# Mutating a minibinder against a CheW-like protein

The target is the CheW-like domain-containing protein of the Solemya velum gill symbiont.

Target sequence: MSSKDPVRTLVLPLQGATAVLPQAGIAEIVSFSETEAIERPQGEIEILGLIDWHQFSVPVIALESVVGRPFGEPGAKAKVAICNALDNSQQHPAIGIVLESVPRVLVVEDGRRLPAAQEKSEFALSSRHQGDLVWIPDMEKIGHSVNQQLALD

Starting binder sequence: MEEKLEKRLKELEKEVKEVKVSEMLKEQLGRGIKAFRRAIKKKDYKRAEKLLEIMFGQVRLHAKLFN

Every structure and binding outcome here is a prediction, with no experimental measurement behind it.

## Helix 3 and the target's N-terminal region

Q: Is binding to the target preserved, improved or reduced following the binder mutation R8M?

A: Preserved, by prediction. Position 8, on helix 1, makes no lasting contact with the target as arginine or methionine. Binder N67 gains a backbone hydrogen bond to target R113, to no evident benefit. The starting binder remains the best design so far.

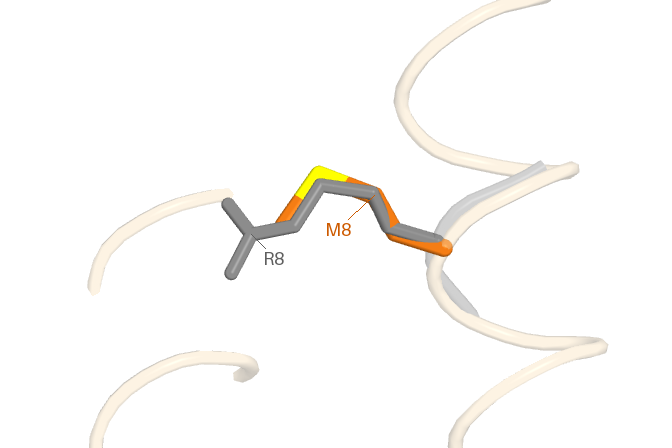
R8M, with no target residue near enough to draw; close-ups show the old side chain in gray, the new one in orange and target residues in blue. These views use one predicted model apiece and draw its polar contacts as dashes; the text goes by what most predictions agree on, which may be fewer bonds.

Q: Can the L51I+Q58A+R60N mutant out-bind the best design so far?

A: No, it is predicted to fall short. On helix 3, I51 still meets target L86, and A58 only grazes target P22. N60 hydrogen-bonds to the target backbone at D5, where arginine used S2, and binder K64 loses its bond to target K4. New contacts elsewhere do not appear to compensate, but no single mutation can be blamed.

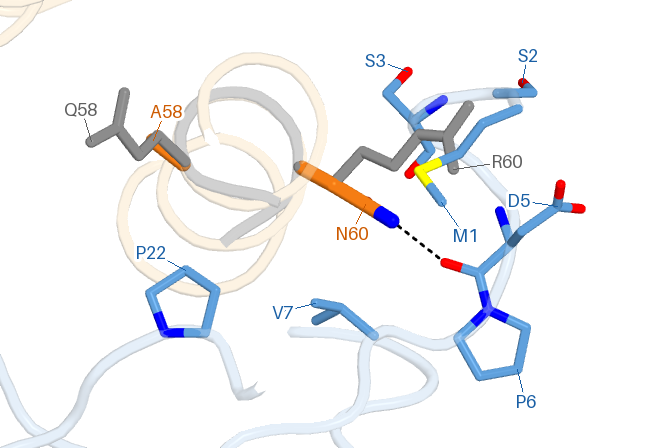
R60N and Q58A, with target M1, S2, S3, D5, V7 and P22.

Q: How should A35E+E53K+K64Q be ranked against the best design so far?

A: Below it in predicted binding. Binder K64 hydrogen-bonds to the target backbone at K4, D5 and E109, whereas the shorter, neutral Q64 only rests against target V108. Binder E35 brings a negative charge near target D87, K53 hardly reaches the target, and the binder shifts position. Lost bonds and repulsion could both contribute, despite new salt bridges from helix 2.

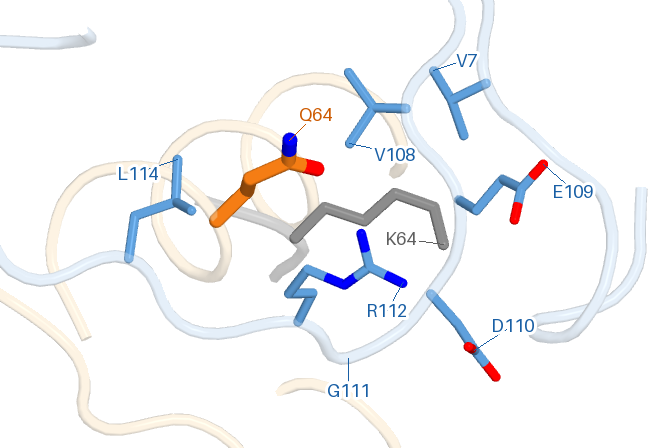
K64Q, with target V7, V108, E109 and D110.

Q: Is there any binding benefit from E11K?

A: No benefit and no harm are predicted. The glutamate on helix 1 has no stable partner, while the lysine hydrogen-bonds to the backbone of target M1. Chain ends are often mobile, which may make such a bond worth little. The mutant is set aside.

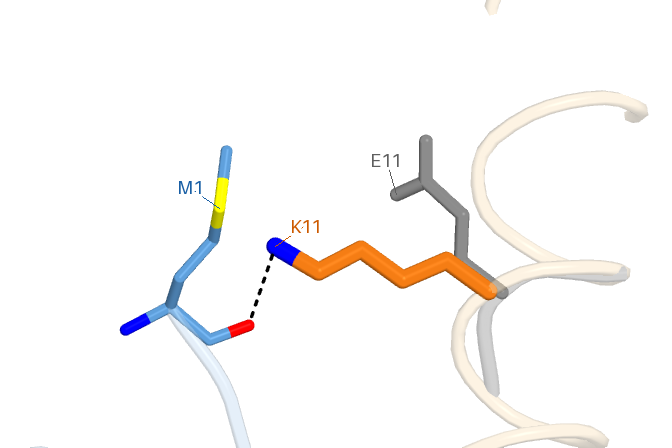
E11K, with target M1.

## Along helix 2

Q: Does M24F preserve, improve or reduce binding?

A: It preserves predicted binding. Phenylalanine lies against the same target residues as methionine: F123, A124, L125 and D138. This largely nonpolar patch seems to accept either hydrophobic side chain, and M24 stays.

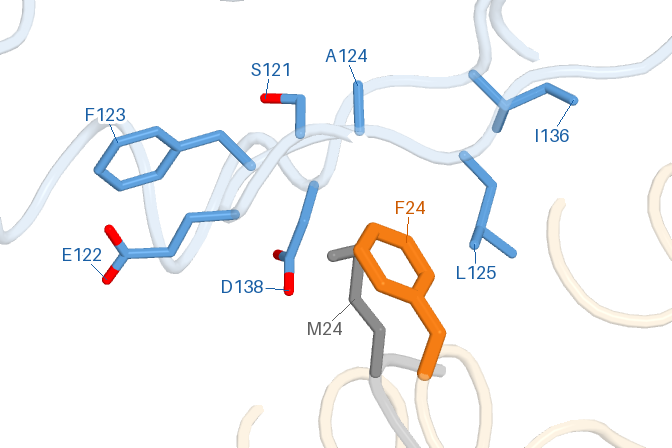
M24F, with target F123, A124, L125 and D138.

Q: Can the G30S mutant out-bind the best design so far?

A: Yes, it is predicted to. Neither residue holds a contact with the target, so the contacts do not explain the gain. Glycine is flexible and a poor helix former, and replacing it may steady helix 2. G30S is carried forward.

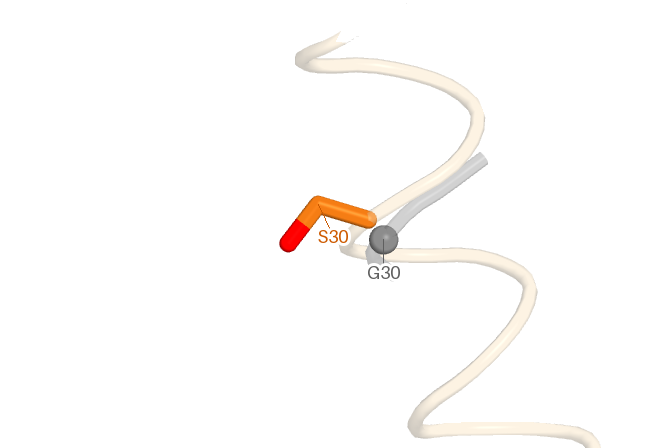
G30S, with no target residue near enough to draw.

## Helix 3 and the binder's C-terminus

Q: Where does R47S+I54V+L65Y rank against the best design so far?

A: Level with it in predicted binding. Binder S47 gives up arginine's contacts with target L86 and N88, and the smaller V54 loses target G25. Y65 keeps the backbone hydrogen bond to target S127 but trades target I136 for V20, H129 and V134, and the binder settles differently. Gains and losses may cancel, and none of these mutations is kept.

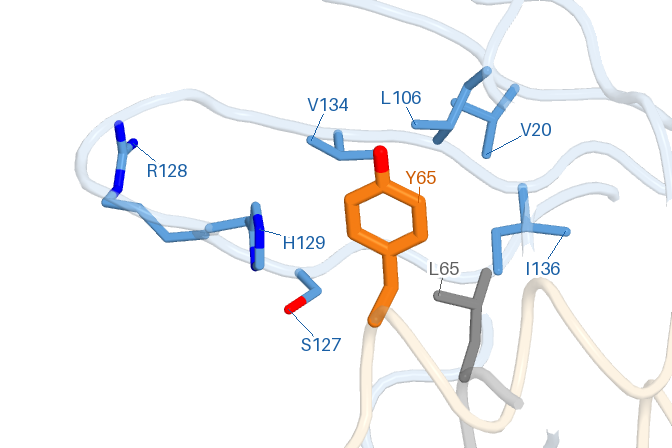
L65Y, with target V20, S127, H129, V134 and I136.

Q: Does K64Q+N67L bring any binding benefit?

A: None; it is a predicted liability. Q64 retains only target V108, losing lysine's other contacts and its bond to the backbone of target E109. The terminal L67 reaches target R113, but binder L65 and F66 let go of target S127. K64Q has now appeared in two weaker mutants, which casts suspicion on it without isolating it.

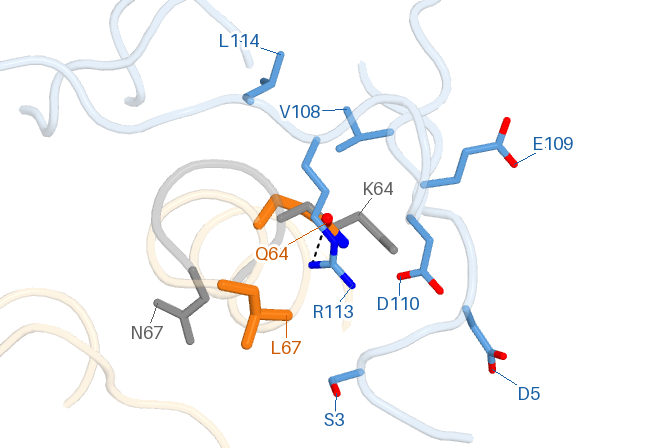
K64Q and N67L, with target V108, E109, D110 and R113.

Q: Is binding preserved, improved or reduced following M55I?

A: Reduced, by prediction. Binder M55 leans on target L86, and isoleucine loses that contact. Its shorter, beta-branched side chain probably cannot span the gap. Helix 2 also loses contacts with target F123 and E140, and binder E27 ends up near the like-charged target D138.

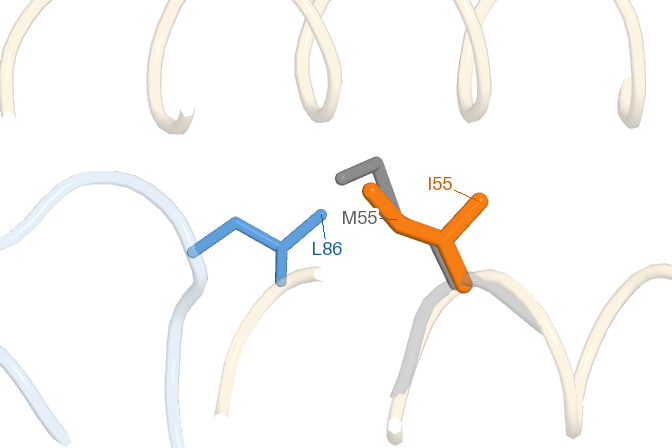
M55I, with target L86.

Q: Can the R60S mutant out-bind the best design so far?

A: No, the prediction is a tie. Arginine touches target M1 and hydrogen-bonds to the backbone of target S2. Serine bonds to the target backbone at S3 and D5 instead, and touches target V7. A small polar residue can apparently stand in here, so positive charge seems dispensable. R60 stays.

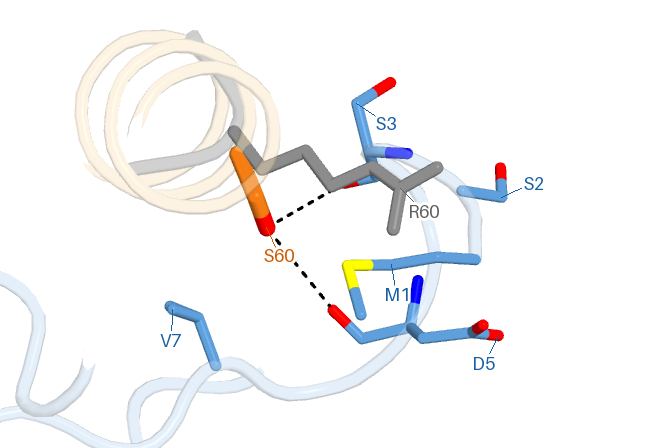
R60S, with target M1, S2, S3, D5 and V7.

## Around target L86 and E140

Q: How should E11K+Q28L be ranked against the best design so far?

A: Above it in predicted binding. On helix 2, Q28 lies against target D138 and E140, whereas L28 meets target L86, a natural partner for a nonpolar side chain. Binder M55 loses its own contact there. K11 has no lasting partner and was neutral alone earlier, which points toward Q28L without proving it. Both mutations are carried forward.

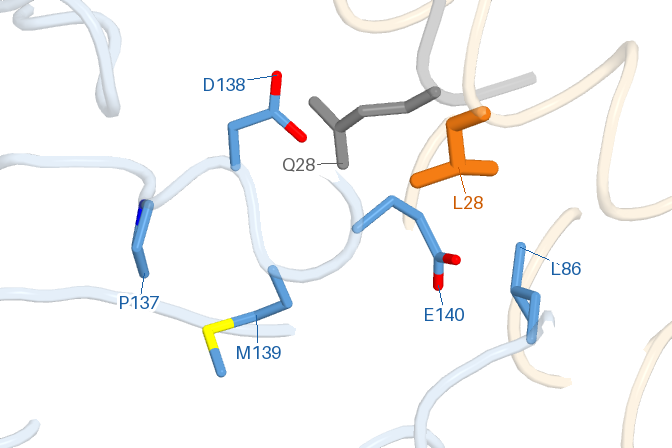
Q28L, with target L86, D138 and E140.

Q: Is there any binding benefit from R8M+L28Q+R31K?

A: Yes, a predicted benefit. The restored Q28 returns to target D138 and E140, and binder M55 regains target L86. K31 stays against the acidic target E140 but loses arginine's hydrogen bond to target H144, while M8 remains out of contact. The credit cannot be divided, so this does not show that glutamine beats leucine at position 28. All three mutations are kept.

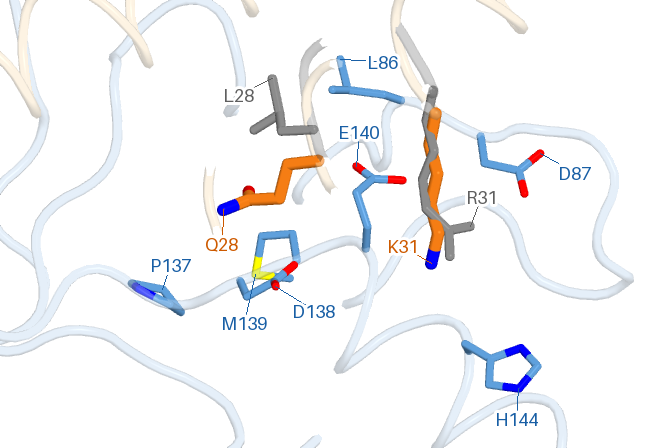
L28Q and R31K, with target L86, D138, E140 and H144.

Q: Does L51I alone preserve, improve or reduce binding?

A: It preserves predicted binding. Both isomers sit against target L86, so the position of the branch seems unimportant here, unlike the demand for reach inferred at binder position 55. An added bond from binder R47 to the backbone of target A85 brings no clear advantage, and L51 stays.

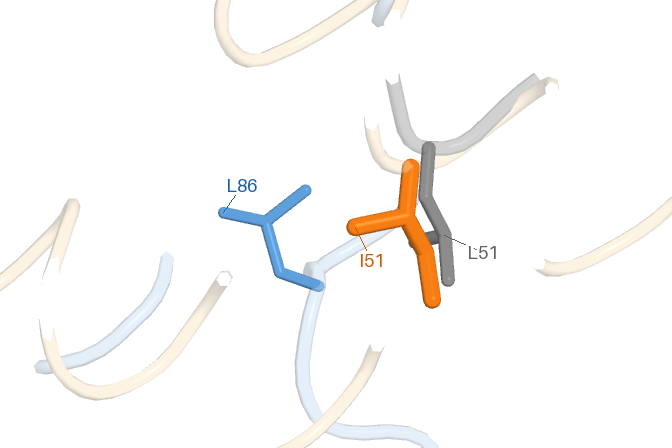
L51I, with target L86.

Q: Can the R47H mutant out-bind the best design so far?

A: No, it is predicted to tie. Histidine keeps the hydrogen bond to target N88 and loses the one to the backbone of target L86. Together with the earlier tie involving serine, this suggests that little depends on this helix 3 position. R47 stays.

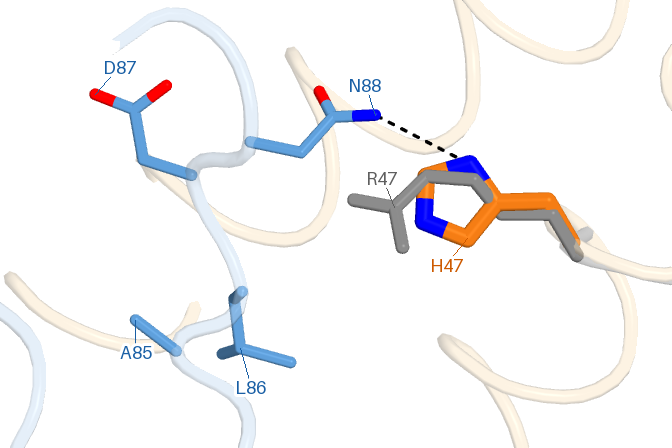
R47H, with target A85, L86, D87 and N88.

## Around target L125 and I136

Q: Where does M24F+L51I+Q58N rank against the best design so far?

A: Below it in predicted binding. F24 exchanges target F123 for P137, I51 almost loses target L86, and N58, like glutamine, only skims the target. Binder Q28 also leaves target D138 and E140. M24F and L51I were each neutral alone, so the cause may be Q58N or an effect of the combination.

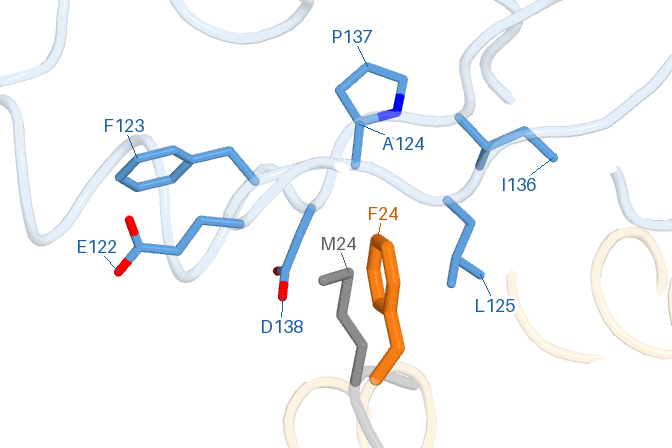
M24F, with target F123, A124, L125, P137 and D138.

Q: Does Q28N+R38H+L65I offer any binding benefit?

A: Neither benefit nor harm is predicted. N28 gains a hydrogen bond to target D138, while H38 forfeits arginine's salt bridge with target D87. I65 keeps target I136 and adds target L114 and A116, but loses the backbone bond to target S127. These exchanges may offset one another, and the mutant is not kept.

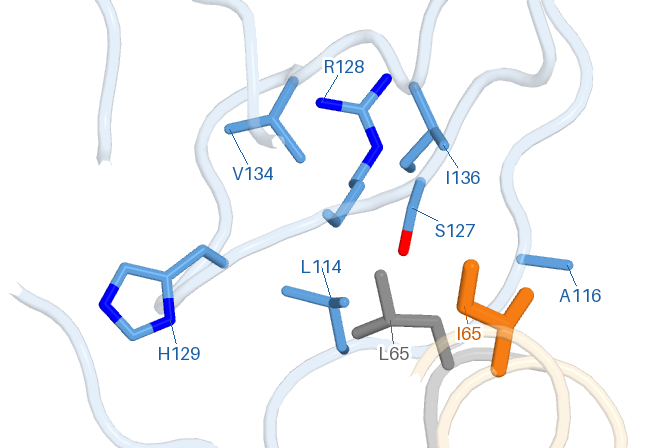
L65I, with target L114, A116, S127 and I136.

## The target's N-terminus and P22

Q: Is binding preserved, improved or reduced following K14E?

A: Preserved, by prediction. Neither side chain engages the target from this helix 1 position, which probably explains why reversing the charge matters so little. Binder E18 picks up a hydrogen bond to target S3 without evident effect, and K14 stays.

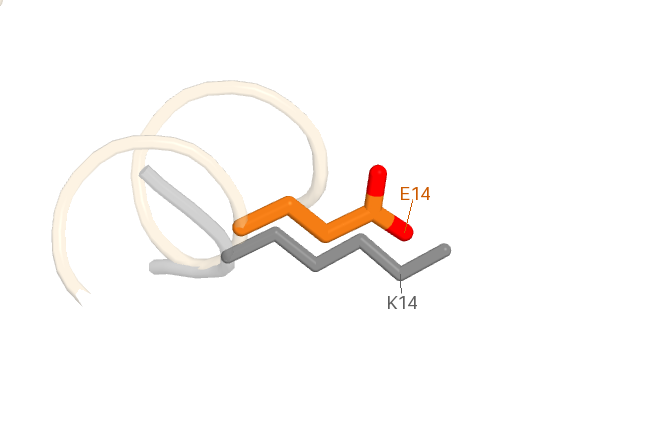
K14E, with no target residue near enough to draw.

Q: Can the R60E mutant out-bind the best design so far?

A: No, its predicted binding falls short. Glutamate loses arginine's bond to the backbone of target S2 and merely brushes that segment. Binder K64 also loses its bonds to target K4 and E109. Unlike arginine or the tolerated serine, a carboxylate cannot donate a hydrogen bond to a backbone carbonyl, and its charge may be unwelcome near target D5.

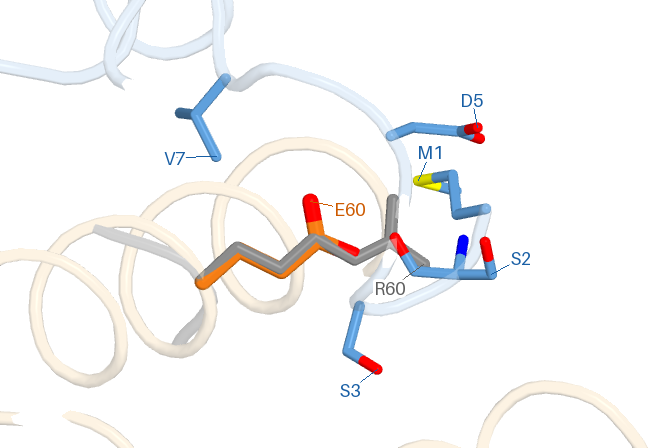
R60E, with target M1, S2, S3, D5 and V7.

Q: How should Q58L be ranked against the best design so far?

A: Above it in predicted binding. Glutamine on helix 3 makes only glancing contact with target P22 and L86, whereas leucine settles against P22. Covering the proline ring with a nonpolar side chain is the likely gain. Alanine and asparagine, each tried with other mutations, never made that contact firmly. Q58L is kept.

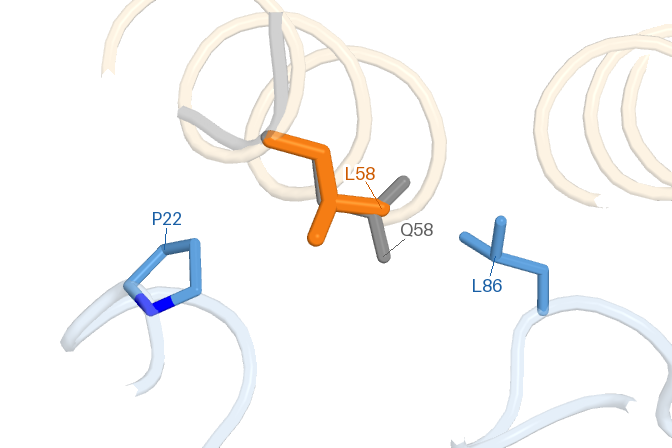
Q58L, with target P22 and L86.

## The whole interface

The best design overall is: MEEKLEKMLKKLEKEVKEVKVSEMLKEQLSKGIKAFRRAIKKKDYKRAEKLLEIMFGLVRLHAKLFN

It differs from the start by R8M+E11K+G30S+R31K+Q58L, with position 28 back at glutamine. It is predicted to bind far better than the starting binder, and its interface is modelled with confidence.

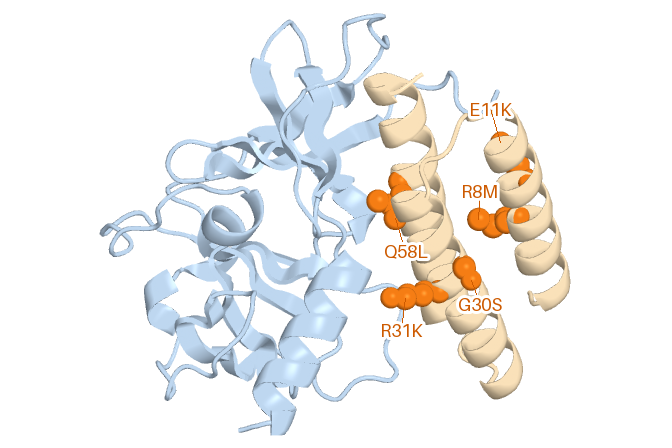
The final complex, with the target in pale blue, the binder in pale orange and the side chains that differ from the start as orange spheres.

The predictions favor a hydrophobic face on binder helix 3. L51, I54 and M55 gather around target L86, L58 covers target P22, and L61, L65 and F66 meet the strands around target I136. Single mutations support leucine over glutamine at position 58 and methionine over isoleucine at 55. Binder L61 and F66 are never mutated, so their importance is inferred from contacts alone.

Beside that face, the predictions favor hydrogen-bond donors for the target's backbone: arginine or serine at binder position 60, and probably lysine at 64. On helix 2 they favor serine over glycine at 30, and accept methionine or, as a lone change, phenylalanine at 24. Binder Q28 and K31 suit the acidic patch around target E140, though their separate worth is unknown.

The changes to avoid are glutamate at binder position 60, isoleucine at 55 and, less certainly, glutamine at 64. An extra hydrogen bond at the rim of the interface should not be expected to improve binding by itself.